# Designing an antibody against a Gleimia UPF0102 protein

The target is UPF0102 protein HMPREF0044_1177 from Gleimia: MSSNKQRVGKLGEDLAAEYLESLGWKILERNVTYKGAEIDIIALEDDVVVFVEVRTRTTDDWGSALESLTPKKLASLRSGVVRWLLNQDEYCKARIDMVTVKLNHGKATLTLYRSIG

The starting antibody Fv has these heavy and light chains: VH: QVQLQQPGAELVKPGTSMKLSCKASGYDITSYAMHWVKQRPGQGLEWIGMIYEEFGFVKYNENFKSKATLTVDKSSSTAYMQFSSLTSEDSAVYYCVRDEQGEPGGPGVKSYWGQGTTLTVSS VL: DIVLTQSPASLAVSLGQRATISCRASESLEEDGKSHLHWYQQKPGQPPKLLIFRASRLASGIPVRFSGSGSRTDFTLTINPVEADDVATYYCHQTVEAPFTFGSGTKLEIK

Computed backbone of the complex, before any changes:
């Protein structure tokens, strides 16, 4: 049986992508996986490549999504970001952001935290 | 024009700690990854590690984790590789290398290597 | 660690002829739809100079007589025609997985 966390995470990521598009950002890639690293969303805001970590919470796990971004997780994310950047033909201006998605009784609240890493 | 300036030679005694410098000009040193490469006389090239200061990212070849520490000082536009406890096995030429990405709208891909520092560790 | 095996270790070629240098990787060098294998030239007393980026892309300022081909684990550097200025050691280099390793080198001489 697929875990409820997998379904919630997928929904959260889809909502995050829609939210970023509503801000005028272009989604470049999603779910990019390297050995030891995973990037949820890669988007373009104007001329800046933005690597977006998506954290989804429900009422059952109301704890802060910010608290779940551990130094180890951030280091893993940075590793993937650097690998993606080094794979590009040209220098890209870039940053790392986070979108938190809080799911509560059929309502989704999305918050963008810019430049977290 | 991008340039990486390294001292030509350093002579040191075994057991010392020291810092090799690499001064970058013509670009923002924090915006590109900087690599360090070792070459012993008559031998090939060995990647030591890299630092991408903008993202607080450092990665080392496991063979060098206990030997070298990579840093960048943005205010002086200088990358450093600090050695701990030098031995004769550390005698080599050391290069700093900017990652091989092109400038937006520029002439294409080019690599930038320092001229290398010849480190001699003699007893 | 990814091992890059170059062949031959040395090569003697007449002026005007073709030189072919092989690099074989112990693992695939493909990532994000790109081959992360590069070719460098090094002359005595000088740092390495990039010739070919990502298997086949000619670096800025490099003559078209240098070319690269291959994918995954098998790569080739071709110099055609060979000129006197090409006397050097040639290295392949991978940047798909740290540590970013180099081949052992191929020394090119004019016979």
């Amino acid at each position: 049986m697929s875990s409820n966390k997998q379904r919630v995470g997928k929904l959260g990521e889809d909502l995050a992508a829609e939210y970023l598009e509503s801000l005028g950002w272009k989604i470049l890639e999603r779910n990019v996986t390297y050995k030891g690293a995973e990037i949820d969303i890669i988007a373009l805001e104007d001329d800046v490549v933005v690597f977006v970590e998506v954290r989804t919470r429900t009422t059952d796990d109301w704890g802060s999504a910010l608290e779940s971004l551990t130094p180890k997780k951030l280091a893993s994310l940075r590793s993937g970001v650097v690998r993606w950047l080094l794979n590009q033909d040209e220098y890209c201006k870039a940053r790392i952001d986070m979108v938190t998605v809080k799911l509560n009784h059929g309502k989704a609240t999305l918050t963008l935290y810019r430049s977290i890493g | 024009q991008v340039q990486l300036q390294q001292p030509g030679a350093e002579l040191v005694k075994p057991g010392t700690s020291m810092k090799l410098s690499c001064k970058a000009s013509g670009y923002d040193i924090t915006s590109y990854a900087m690599h360090w490469v070792k070459q012993r006389p008559g031998q090939g090239l060995e990647w030591i590690g890299m630092i991408y200061e903008e993202f607080g990212f450092v990665k080392y070849n496991e063979n060098f984790k206990s030997k070298a520490t990579l840093t960048v000082d943005k205010s002086s536009s200088t990358a450093y590789m600090q050695f701990s406890s030098l031995t004769s096995e550390d005698s080599a030429v050391y290069y700093c290398v900017r990652d091989e990405q092109g400038e937006p709208g520029g002439p294409g891909v080019k690599s930038y290597w320092g001229q290398g520092t010849t480190l001699t560790v003699s007893s | 660690d990814i091992v890059l095996t170059q062949s031959p270790a040395s090569l003697a070629v007449s002026l005007g002829q073709r030189a072919t240098i092989s690099c074989r990787a112990s693992e695939s060098l493909e990532e994000d739809g790109k081959s992360h294998l590069h070719w460098y030239q090094q002359k005595p007393g000088q740092p390495p100079k990039l010739l070919i980026f990502r298997a086949s892309r000619l670096a800025s300022g490099i003559p078209v007589r240098f070319s690269g081909s291959g994918s995954r684990t098998d790569f080739t550097l071709t110099i055609n025609p060979v000129e006197a200025d090409d006397v050097a050691t040639y290295y392949c280099h991978q940047t798909v997985e740290a540590p970013f390793t180099f081949g052992s080198g191929t020394k090119l001489e004019i016979k």

The site is a target helix spanning Arg78 to Asn87, the following loop from Gln88 to Tyr91, and nearby strand residues including Tyr34, Ala94 and Ile96. Numbering is sequential along each chain. All structures and binding outcomes here are predictions from modeled complexes, not measurements. Each round mutates the baseline, the best design so far.

## The helix and the loop beyond it

Problem 1. What happens with heavy p.Phe57Leu + heavy p.Gly105Tyr + light p.Arg54Lys?

Solution. Predicted affinity is far lower, so the baseline stays. Light Arg54 hydrogen-bonds to the target backbone at Leu86, Asn87 and Gln88 and forms a salt bridge with Asp89. Lysine keeps the charge but may not sustain that network. Heavy Phe57, against target Ser79 and Val82, also changes, and the variant has no reliable pose to separate the effects.

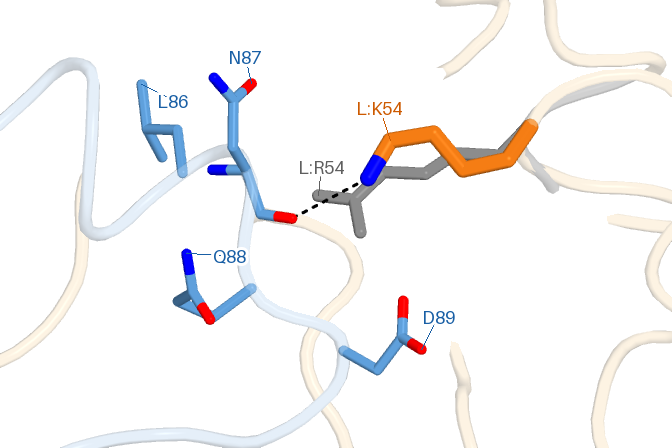
Light p.Arg54Lys is shown with the old side chain gray, the new one orange, and target Leu86 through Asp89 blue. These views use one predicted model apiece and draw its polar contacts as dashes; some don't hold up in repeat predictions, and the text doesn't count them.

Problem 2. How does heavy p.Ala33Ile + light p.Lys34Tyr fare?

Solution. It is predicted to bind worse and is dropped. Light Lys34 bonds to the backbone of target Asn87 and pairs with Asp89, a charge pairing tyrosine cannot supply. Isoleucine might also crowd target Leu86, though the new arrangement is uncertain.

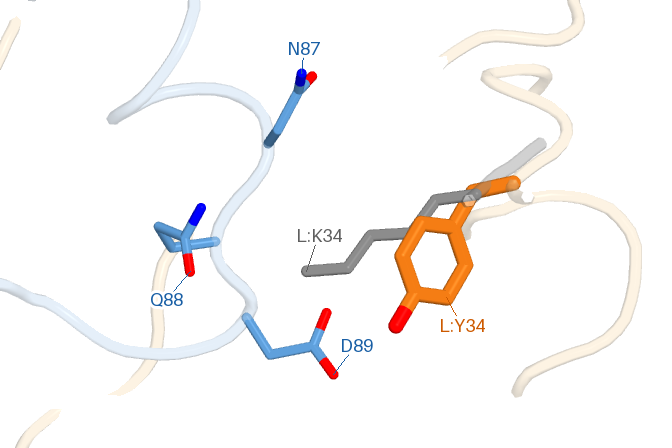
Light p.Lys34Tyr appears with target Asn87, Gln88 and Asp89.

Problem 3. What about heavy p.Met50Ala + heavy p.Gly105Glu + light p.Arg54Gly?

Solution. The set is expected to hurt greatly and is discarded. No dependable pose emerges, but the mutations remove light Arg54's bonding side chain, shorten heavy Met50 where it meets target Leu86, and may put an acid near target Glu90.

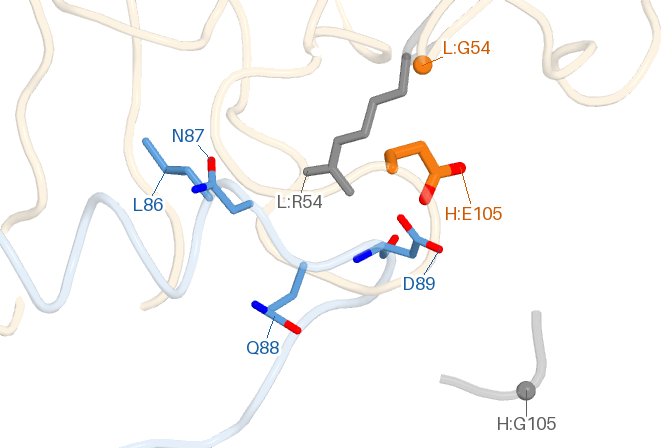
Light p.Arg54Gly + heavy p.Gly105Glu is overlaid on the baseline pose beside target Leu86 through Asp89.

## The heavy chain's aromatic contacts and their surroundings

Problem 4. What does heavy p.Tyr52Asp do?

Solution. The variant is far less likely to bind, by the model, and the baseline stands. Heavy Tyr52 rests on target Val82 and Leu85. The variant cannot be placed confidently, but a short, charged side chain probably suits this hydrophobic patch poorly.

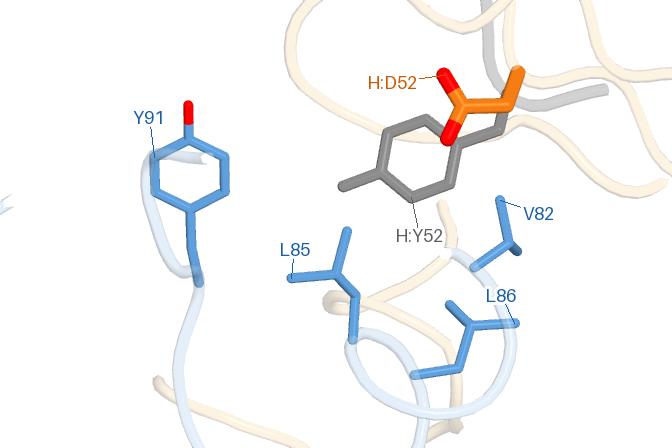
Heavy p.Tyr52Asp is overlaid on the baseline pose near target Val82, Leu85, Leu86 and Tyr91.

Problem 5. What follows from heavy p.Tyr32Phe?

Solution. Predicted affinity is about unchanged, and tyrosine stays. Either ring lies against target Tyr91, suggesting the hydroxyl adds little. Heavy Pro104 loses its contact with that residue at no evident cost.

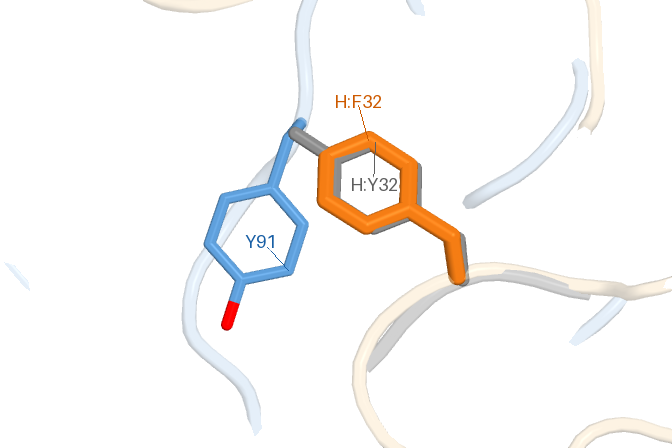
Heavy p.Tyr32Phe appears beside target Tyr91.

Problem 6. How does heavy p.Ser31Val + heavy p.Ala33Phe + light p.Lys34Tyr compare?

Solution. It is predicted to bind far worse and is set aside. Heavy Ser31 touches target Tyr91, and heavy Ala33 grazes target Leu86. Crowding there could compound the loss of light Lys34's salt bridge, but there is no trustworthy pose to check.

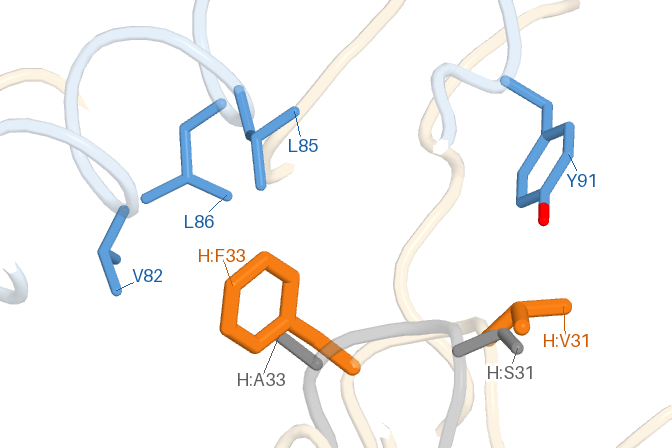
Heavy p.Ala33Phe + heavy p.Ser31Val appears with target Val82, Leu85, Leu86 and Tyr91.

## Around target Ala94 and Arg78

Problem 7. What happens with heavy p.Glu54Gln + light p.Phe53Leu?

Solution. The pair is predicted to bind better and enters the baseline. Heavy Glu54 only brushes target Tyr91 and Ala94, whereas glutamine, whose amide can donate a hydrogen bond, bonds to the Ala94 backbone. Heavy Phe55 also gains contact with target Val82, while light position 53 loses a faint touch on target Asp89. The new bond plausibly helps, but neither mutation is tested alone.

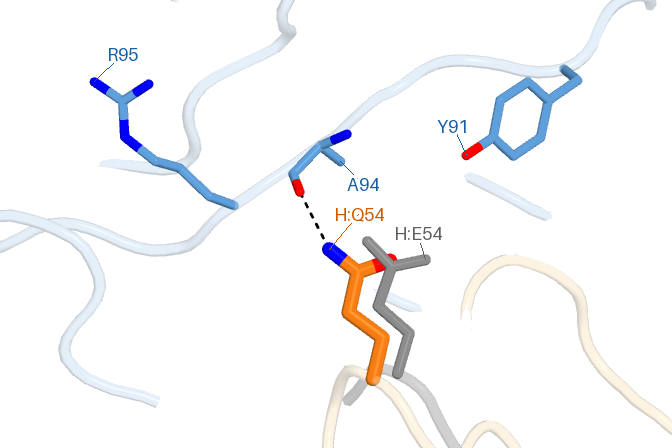
Heavy p.Glu54Gln appears with target Tyr91, Ala94 and Arg95.

Problem 8. What does heavy p.Gly56Arg do?

Solution. It is predicted to stabilize the complex and is kept. Glycine makes no steady contact, while arginine lies against target Arg78. The added packing may outweigh repulsion between the two positive charges and the loss of heavy Pro104's contact with target Tyr91.

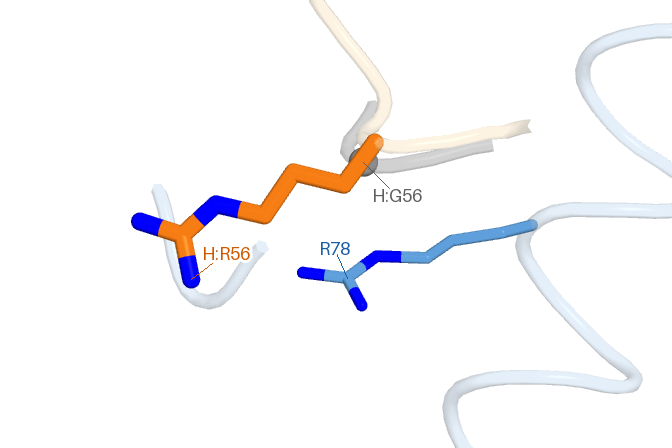
Heavy p.Gly56Arg appears beside target Arg78.

Problem 9. How does heavy p.Tyr52Phe + heavy p.Phe57Tyr + light p.Arg57Asp fare?

Solution. Predicted affinity is much lower, so none is adopted. Both heavy rings keep their partners. However, light position 57 loses its salt bridge to target Asp89, and light Arg54 loses a bond to target Leu86 and packing against Asn87. The charge reversal is the likeliest cause, though it is not isolated.

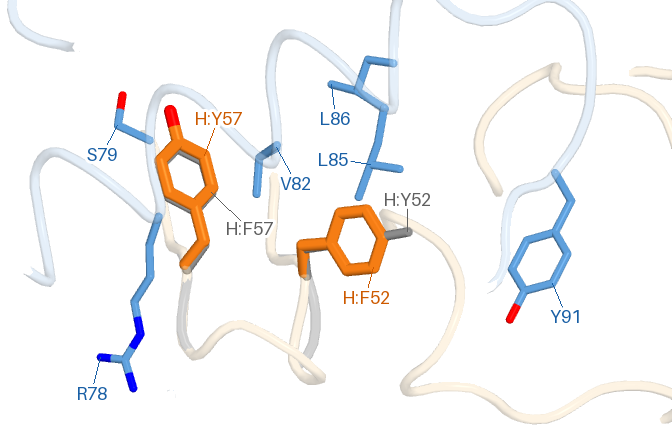
Heavy p.Phe57Tyr + heavy p.Tyr52Phe appears with target Ser79, Val82, Leu85 and their neighbors.

Problem 10. What about heavy p.Ser31Asn + heavy p.Tyr32His + heavy p.Phe57Tyr?

Solution. Together they are expected to help, and all join the baseline. Heavy positions 31 and 32 still meet target Tyr91, and heavy position 57 still meets target Ser79 and Val82. Elsewhere, heavy Ala33, Tyr52 and Gln101 gain packing on target Leu86. That may outweigh heavy Tyr52 leaving target Leu85 and heavy Gly102 losing its backbone bond to target Asp89. No single mutation can be credited.

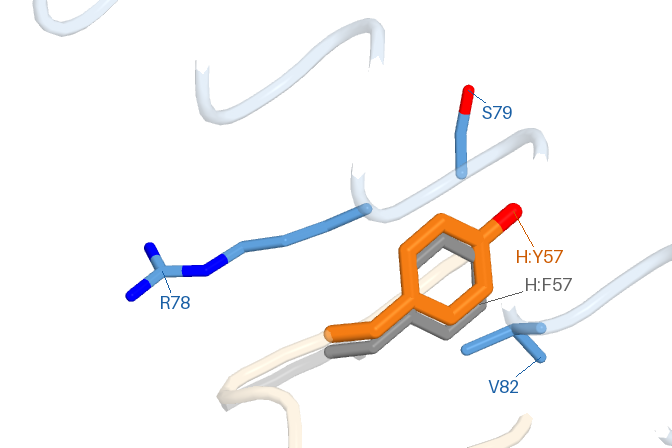
Heavy p.Phe57Tyr appears with target Arg78, Ser79 and Val82.

## The target loop's backbone

Problem 11. What follows from heavy p.Gly102Trp + light p.His36Ser + light p.Arg54Glu?

Solution. Binding is far less likely, by the model, and the baseline holds. Heavy Gly102 bonds backbone to backbone with target Tyr91, where tryptophan may not fit. Serine could lose light His36's packing on target Asn87, and glutamate could repel target Asp89. With the pose unresolved, these remain guesses.

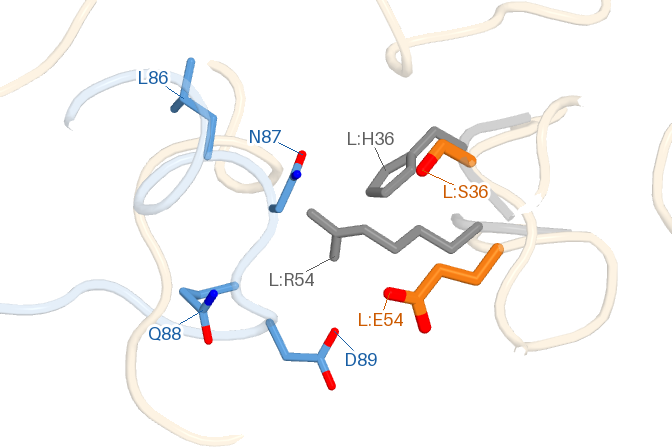
Light p.Arg54Glu + light p.His36Ser is overlaid on the baseline pose beside target Leu86 through Asp89.

Problem 12. How does heavy p.Gln101Gly + heavy p.Lys110Leu + light p.Leu53Phe compare?

Solution. It is predicted to destabilize the complex greatly and is dropped. Heavy Gln101 bonds to the target backbone at Leu85 and Gln88 and contacts Leu86, Glu90 and Tyr91, while glycine merely grazes Leu86. The other two positions make no steady target contact before or after, so the missing glutamine is the main suspect.

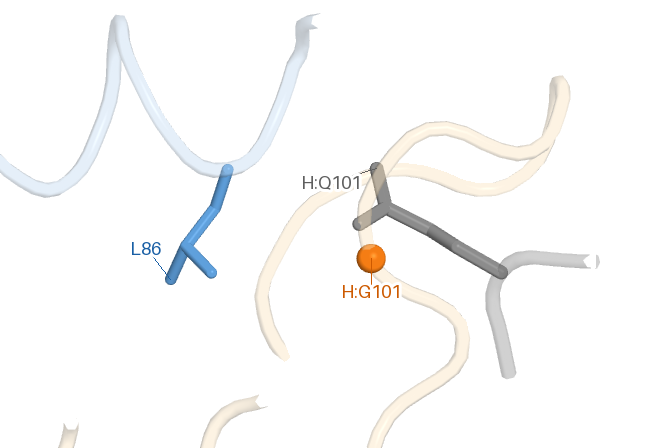
Heavy p.Gln101Gly appears near target Leu86, with the old binder overlaid on the new pose.

## Along the helix from target Ser79 to Leu86

Problem 13. What does heavy p.Tyr57Asn do?

Solution. Predicted binding is about the same, and tyrosine remains. Asparagine keeps contact with target Val82 but loses Ser79. Heavy Asn31 gains a hydrogen bond to target Tyr91, while heavy Phe55 trades its bond to target Arg78 for packing. A ring seems optional here.

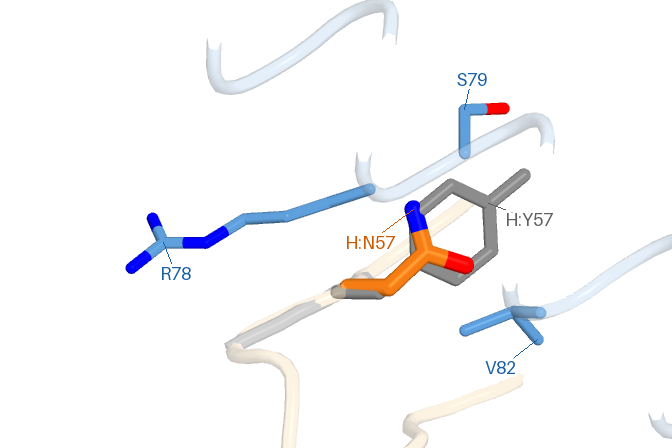
Heavy p.Tyr57Asn appears with target Arg78, Ser79 and Val82.

Problem 14. What happens with heavy p.Ala33Pro + heavy p.Gln101Gly + light p.Asp32Ser?

Solution. Predicted affinity is lower, leaving the baseline intact. Heavy Gln101's bonds vanish, and packing around target Leu86 thins. Light Ser32 keeps a bond to target Asn87 but loses Tyr34. Any of these losses could contribute, despite a new bond from light His36 to target Asn87.

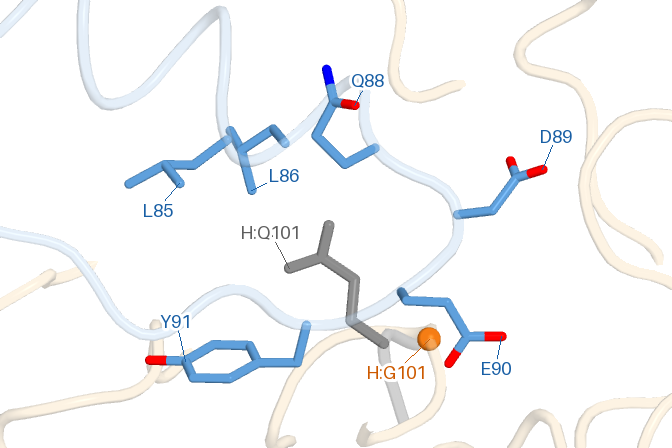
Heavy p.Gln101Gly appears with target Leu85, Leu86 and Gln88 through Tyr91.

Problem 15. How does heavy p.Tyr52Gly fare?

Solution. It is predicted to bind much worse and is rejected. The ring's contacts with target Val82 and Leu86 disappear, and heavy Ala33, Phe55 and Arg56 each lose some packing on the helix. As in round 4, hydrophobic bulk seems important here.

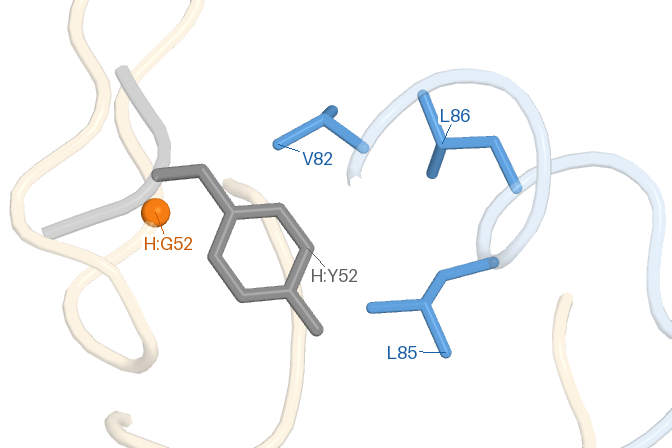
Heavy p.Tyr52Gly appears with target Val82, Leu85 and Leu86.

Problem 16. What about heavy p.Asp99Phe + heavy p.Gln101Glu?

Solution. The pair is expected to hurt and is not kept. Heavy position 99 loses contact with target Leu86, and heavy Glu101 only skims target Asp89 and Tyr91. Glutamate lacks glutamine's amide donor, which may explain the lost bonds to the target backbone, though either mutation could matter.

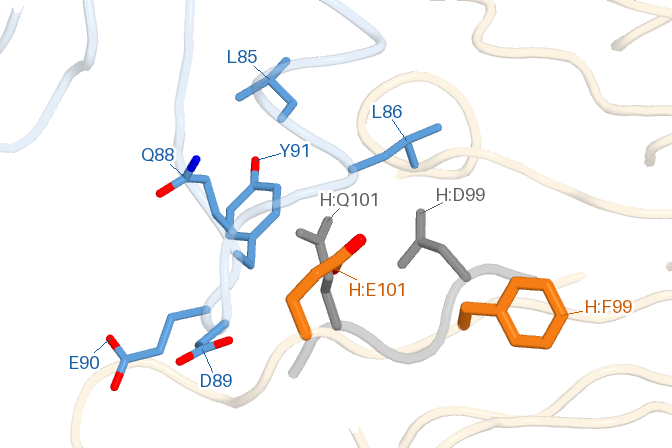
Heavy p.Gln101Glu + heavy p.Asp99Phe appears with target Leu85, Leu86 and Gln88 through Tyr91.

## The whole interface

The best design combines the mutations of rounds 7, 8 and 10. It has a confidently modeled interface and is predicted to bind far better than the start.

Its sequence is: VH: QVQLQQPGAELVKPGTSMKLSCKASGYDITNHAMHWVKQRPGQGLEWIGMIYEQFRYVKYNENFKSKATLTVDKSSSTAYMQFSSLTSEDSAVYYCVRDEQGEPGGPGVKSYWGQGTTLTVSS VL: DIVLTQSPASLAVSLGQRATISCRASESLEEDGKSHLHWYQQKPGQPPKLLILRASRLASGIPVRFSGSGSRTDFTLTINPVEADDVATYYCHQTVEAPFTFGSGTKLEIK

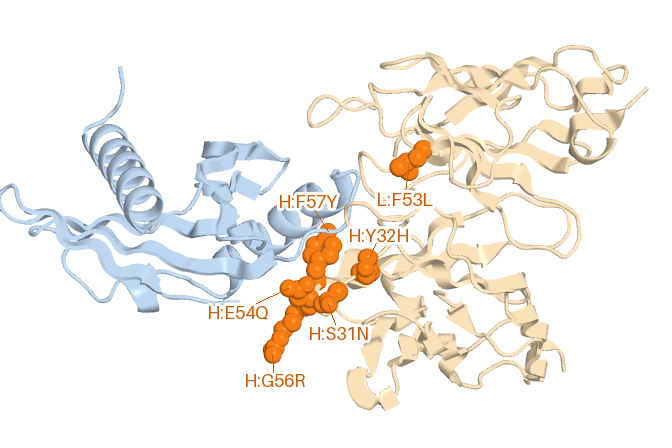
The final complex shows the target pale blue, the binder pale orange, and side chains that differ from the start as orange spheres.

The predictions favor aromatic cover for the target's hydrophobic helix face, with heavy Tyr52 over target Val82 and Leu86 and heavy Phe55, never mutated, alongside. They also favor glutamines at heavy positions 54 and 101, where amides can bond to the target backbone, and arginine at heavy position 56 against target Arg78. Heavy positions 32 and 57 appear more tolerant.

On the light chain, the models keep positive Lys34, Arg54 and Arg57 around target Asp89, and acidic Glu31 and Asp32 near target Arg83, Asn87 and Tyr34. The clearest predicted hazard is replacing the heavy Tyr52 ring with a small residue. Combined mutations also argue against disturbing the light chain's positive cluster, enlarging heavy Ala33, or giving up the amide of heavy Gln101.